# Tuning a nanobody against the lipoprotein GldH

The starting design is a 114-residue nanobody (VHH) that uses both CDR and framework residues to sit against a helix and the following loop of its target, the gliding motility-associated lipoprotein GldH from Odoribacter.

Target: MKRMLNLLGILAGLVLGTGCDHTTVGYLDVRNAGYRPDTVYFKAVLNPEDPEEARRIQFEIPWQTTPIEGVQGTLPISYQIRSIVCKQGQEEAIRQFRMIRKGVIELPWDHTVPRGDYIFNLQISNEGRSLAKDSLITIIIN

Starting nanobody: QVQLVETGGGLVQPGGSLRLSCTASGFTFSDYFMTWYRQAPGKQRELVAVINADGDSTNYTDSVRGRFTISRDNTKNMVYLQMNSLKPEDTAVYYCNVFEDDSWGQGTQVTVSS

Numbering is sequential along each chain, with no antibody scheme. The binder's Y37, L47, V50 and F99 cover target R55, F59 and I61, while its N59 and T61 add hydrogen bonds. Binder D31 and F33 lie along the target loop, and binder D54 and E100 pair with target R101 and R56, respectively. All structures and binding changes here are computational predictions, not observations.

## Trial 1: E100->N

Grafting E100->N onto the starting design is predicted to loosen its grip sharply. In CDR3, E100 forms a salt bridge with target R56, despite lying near the like-charged target E52. The asparagine variant cannot be placed reliably, which suggests the bridge outweighs that repulsion.

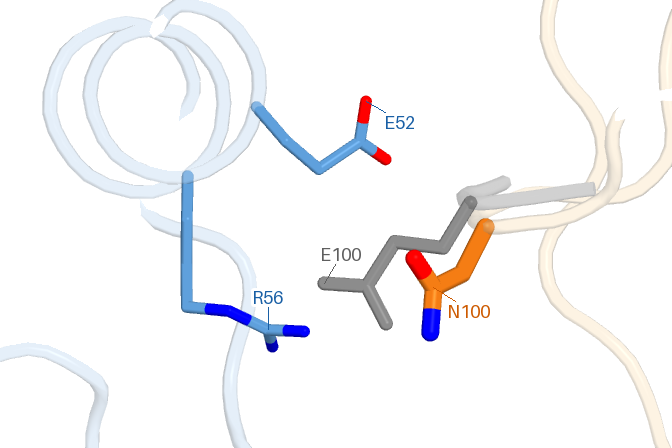
E100->N laid onto the earlier pose, with the old side chain in gray, the new in orange, and target E52 and R56 in blue. The close-ups each come from a single predicted structure, whose polar contacts are dashed; the text counts only contacts that most of the models share.

## Trial 2: S30->K

Upon S30->K, the complex is expected to form far less readily. S30 in CDR1 only grazes target R101 and K102, and with lysine no convincing binding mode emerges. Adding a positive charge beside two basic residues is a plausible cause.

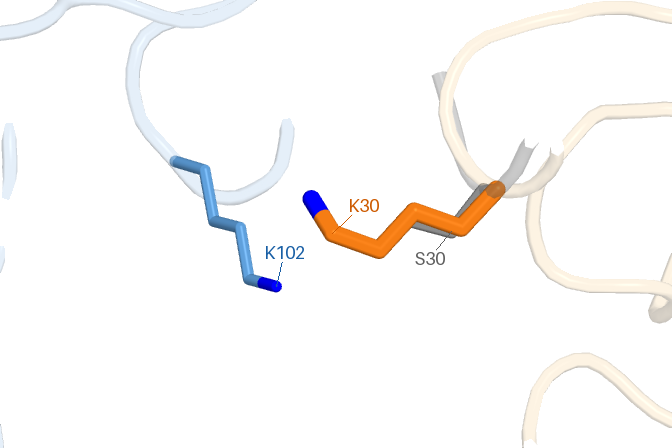
S30->K beside target K102.

## Trial 3: F99->E

F99->E is predicted to leave the nanobody much less able to bind. The CDR3 phenylalanine rests against target I61, whereas the variant's position is uncertain. Glutamate probably makes a poor partner for that hydrophobic side chain, even with target arginines nearby.

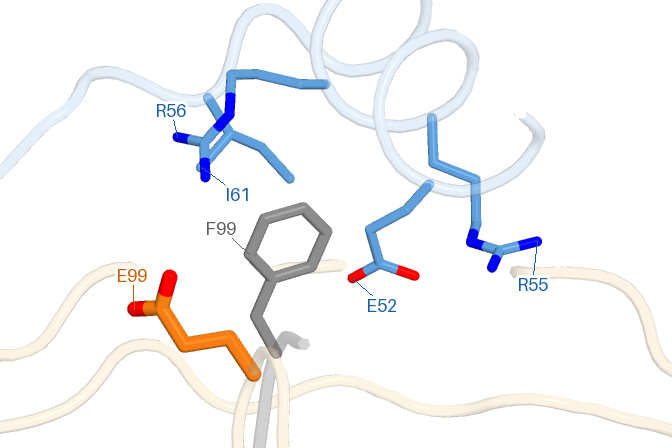
F99->E laid onto the earlier pose, with target E52, R55, R56 and I61.

## Trial 4: V50->I

Introducing V50->I leaves the modelled grip about the same, so valine stays. Either residue at this CDR2 position contacts target F59 and I61. Small adjustments elsewhere may cancel out: for example, binder D31 gains a salt bridge to target R101, while binder F33 loses contact with target I61.

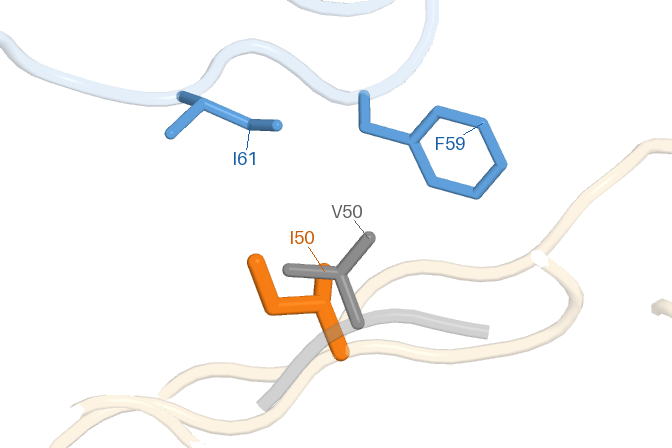
V50->I with target F59 and I61.

## Trial 5: F33->L/D54->R

With F33->L/D54->R, the modelled complex forms far less readily and has no dependable geometry. In CDR1, F33 lies against target I61, P62 and Q64, and in CDR2, D54 pairs with target R101. Leucine offers less surface and arginine sets like charges together, so either could be responsible.

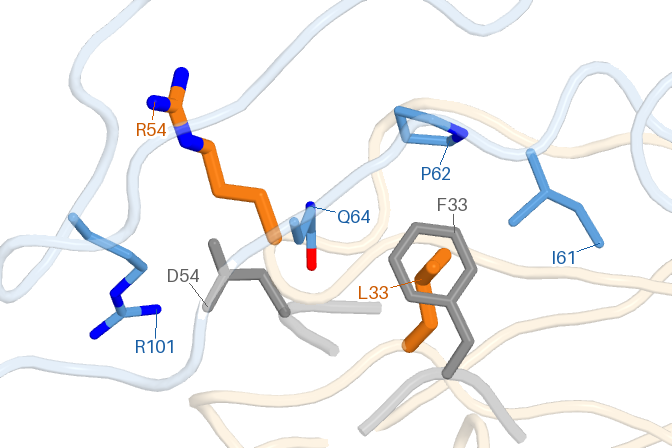
F33->L/D54->R with target I61, P62, Q64 and R101.

## Trial 6: F33->H/E100->L

The F33->H/E100->L variant is expected to be much less able to bind. Histidine brings a more polar ring to the spot facing target I61 and P62, and leucine cannot keep the salt bridge to target R56. No trustworthy pose results, and the two effects cannot be separated, though trial 1 already points to the acid's importance.

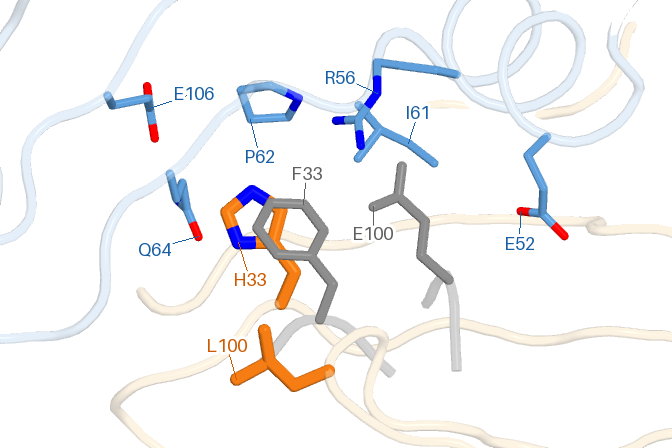
F33->H/E100->L with target E52, R56, I61, P62 and Q64.

## Trial 7: D54->S

Putting D54->S into the working design greatly loosens its predicted grip. Serine is still small and polar but lacks the charge that pairs with target R101, and the binder no longer settles into a clear position. This change alone suggests that the salt bridge is an anchor.

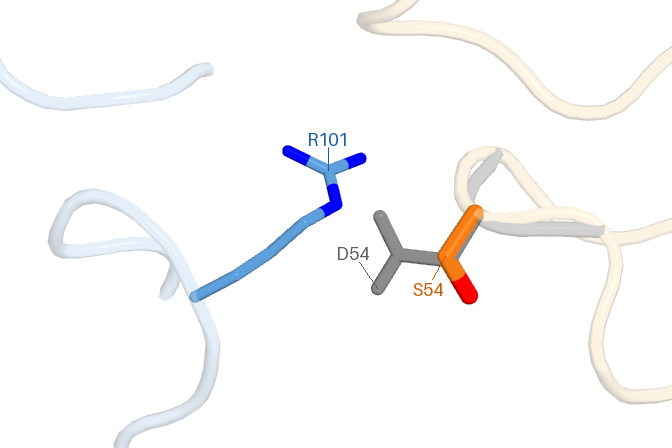
D54->S laid onto the earlier pose, with target R101.

## Trial 8: S30->N

After S30->N, the complex is predicted to form less readily. Serine's light touch on target R101 and K102 gives way to no consistent contact, which hardly explains the loss. Since neutral asparagine also falls short, charge is unlikely to be the whole story here, and small size may matter.

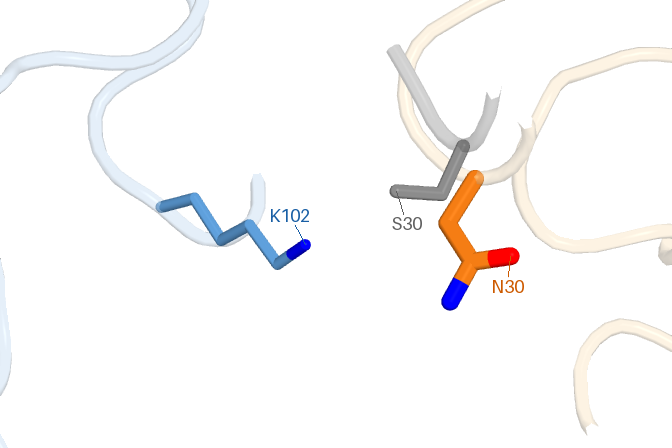
S30->N beside target K102.

## Trial 9: D31->Y

D31->Y is predicted to leave the nanobody far better able to bind, and this variant becomes the working design. The CDR1 aspartate rests only on target P67. Tyrosine lies across target T66 and P67 and hydrogen bonds to target E69, and the binder's pose shifts. The ring likely supplies a broad surface for the loop, while the hydroxyl suits an acidic partner that aspartate would repel.

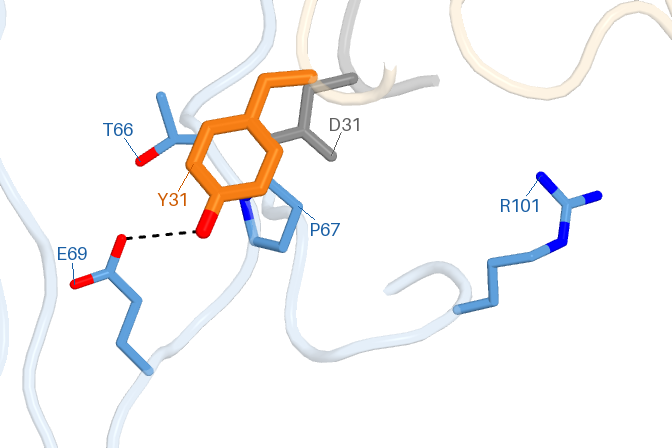
D31->Y with target T66, P67, E69 and R101.

## Trial 10: N59->W

Grafting N59->W onto the new working design severely weakens its computed grip. Binder N59, in CDR2, touches target F59 and hydrogen bonds to its backbone. The tryptophan variant has no reliable placement, perhaps because the bulky ring cannot reproduce that close polar fit.

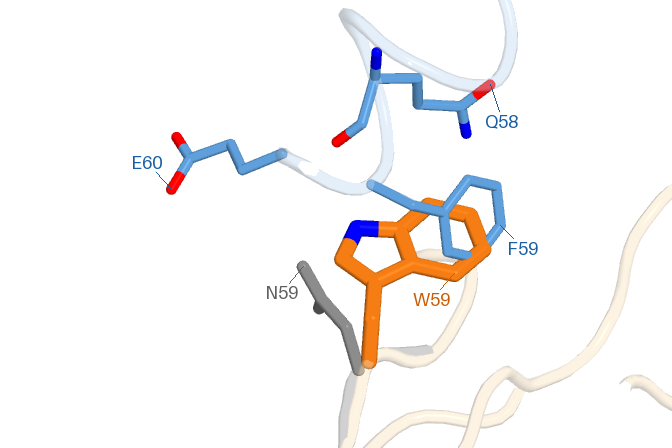
N59->W laid onto the earlier pose, with target Q58, F59 and E60.

## Trial 11: F33->Y/D56->E

Upon F33->Y/D56->E, the complex is expected to form less readily. Tyrosine keeps the contacts with target I61 and P62 but loses Q64. In the working design, CDR2 residue D56 also forms a salt bridge with target R101, whereas the longer glutamate finds no lasting partner despite its identical charge. Either loss could account for the result.

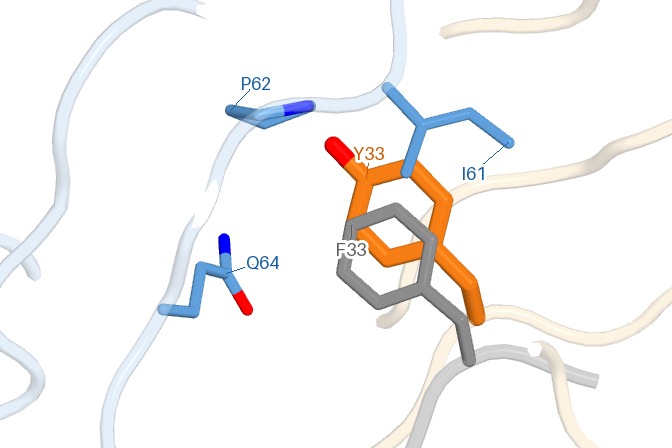
F33->Y with target I61, P62 and Q64.

## Trial 12: Y32->W/D54->N

The Y32->W/D54->N variant is predicted to be much less able to bind, and its pose is unresolved. Y32 in CDR1 merely brushes target T66, while D54 holds target R101. Asparagine keeps roughly the shape of aspartate without its charge, making it the likelier culprit, although tryptophan may contribute.

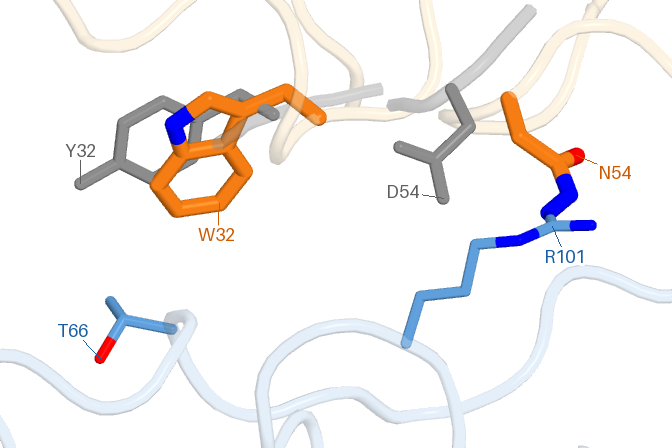
Y32->W/D54->N with target T66 and R101.

## Trial 13: D56->L/F99->W

Adding D56->L/F99->W loosens the modelled grip considerably. Leucine gives up the salt bridge to target R101 and makes no stable contact in return. Tryptophan stays on target I61 but leans on target R55, where phenylalanine touches target R56. The lost charge, the larger ring or both may be at fault.

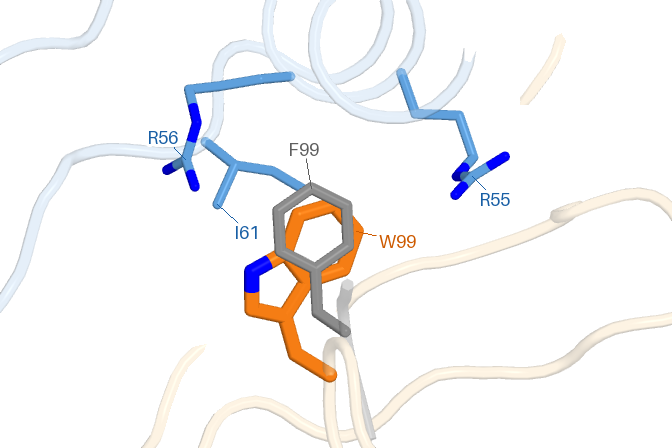
F99->W with target R55, R56 and I61.

## Trial 14: D54->Q/D56->Y

With D54->Q/D56->Y, the computed complex forms far less readily. Both aspartates that pair with target R101 become neutral, and no well-defined arrangement remains. This fits the idea that the arginine needs an acidic partner in CDR2.

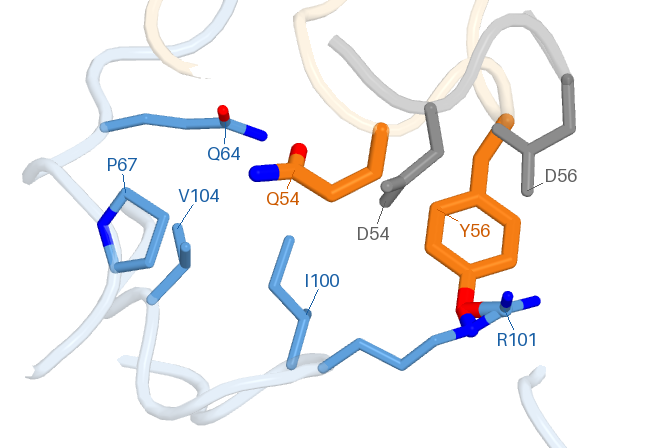
D54->Q/D56->Y with target Q64, P67, I100, R101 and V104.

## Trial 15: F33->W/A53->P

F33->W/A53->P is expected to leave the binder better able to bind, and both changes join the working design. Tryptophan keeps the packing against target I61 and P62 and turns the contact with target Q64 into a hydrogen bond, which phenylalanine's ring cannot donate. In CDR2, A53 has no regular contact, while proline just reaches target Q64 and may stiffen the binder's loop. Neither change is tested alone, so the credit belongs to the pair.

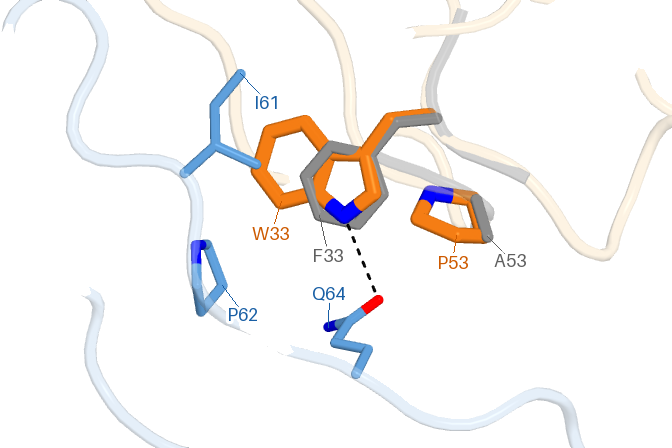
F33->W/A53->P with target I61, P62 and Q64.

## Trial 16: N59->V

Bringing N59->V into the working design sharply loosens its predicted grip. Valine still touches target F59, but the backbone hydrogen bond is gone. With both a small and a large hydrophobic replacement faring badly, that bond looks like asparagine's main contribution.

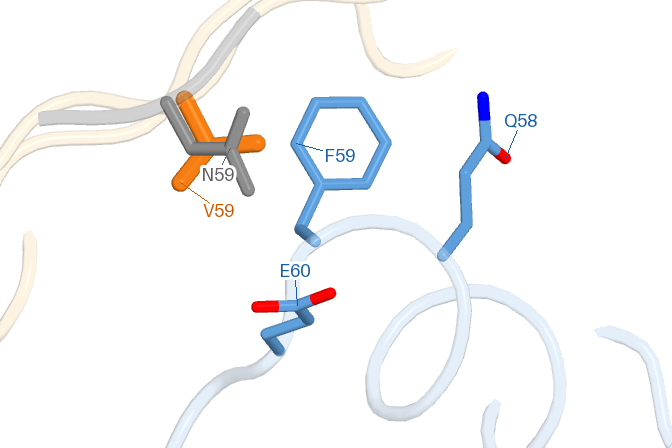
N59->V with target Q58, F59 and E60.

## Trial 17: F99->I

Upon F99->I, the complex is predicted to form far less readily. Phenylalanine spans target R56 and I61, whereas isoleucine reaches only I61. Hydrophobicity alone seems insufficient, and the variants at this position together suggest a need for a flat ring of about phenylalanine's size.

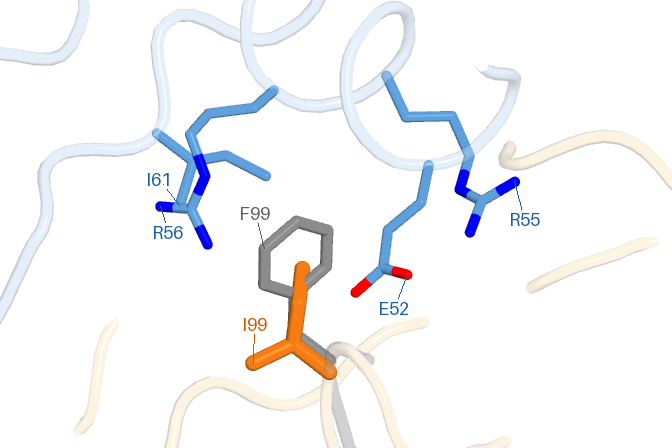
F99->I with target E52, R55, R56 and I61.

## The final design

The best design overall carries D31->Y/F33->W/A53->P. It is predicted to bind far better than the starting nanobody, with a confidently modelled interface.

Final nanobody: QVQLVETGGGLVQPGGSLRLSCTASGFTFSYYWMTWYRQAPGKQRELVAVINPDGDSTNYTDSVRGRFTISRDNTKNMVYLQMNSLKPEDTAVYYCNVFEDDSWGQGTQVTVSS

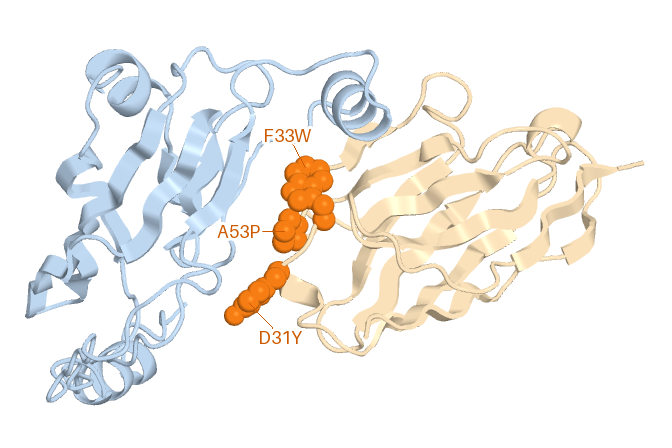
The whole final complex, with the target in pale blue, the binder in pale orange and the side chains changed by D31->Y/F33->W/A53->P as orange spheres.

## What this target wants from a binder

The predictions favor a hydrophobic center over target F59 and I61, supplied by binder L47, F99 and either valine or isoleucine at 50. Along the target loop they favor aromatics that also hydrogen bond: binder Y31 to target E69, and binder W33, in company with P53, to target Q64.

Around that center, they favor acids at binder 54 and 100 to meet target R101 and R56, and asparagine at binder 59 for the target backbone. Binder Y37 and T61 hydrogen bond to target R55 and Q58 in the final model, though no trial tests them.

The changes to avoid, on these predictions, are neutralizing or reversing those acids, making binder N59 hydrophobic, trading binder F99 for a charged or branched side chain, and enlarging binder S30, especially with a positive charge.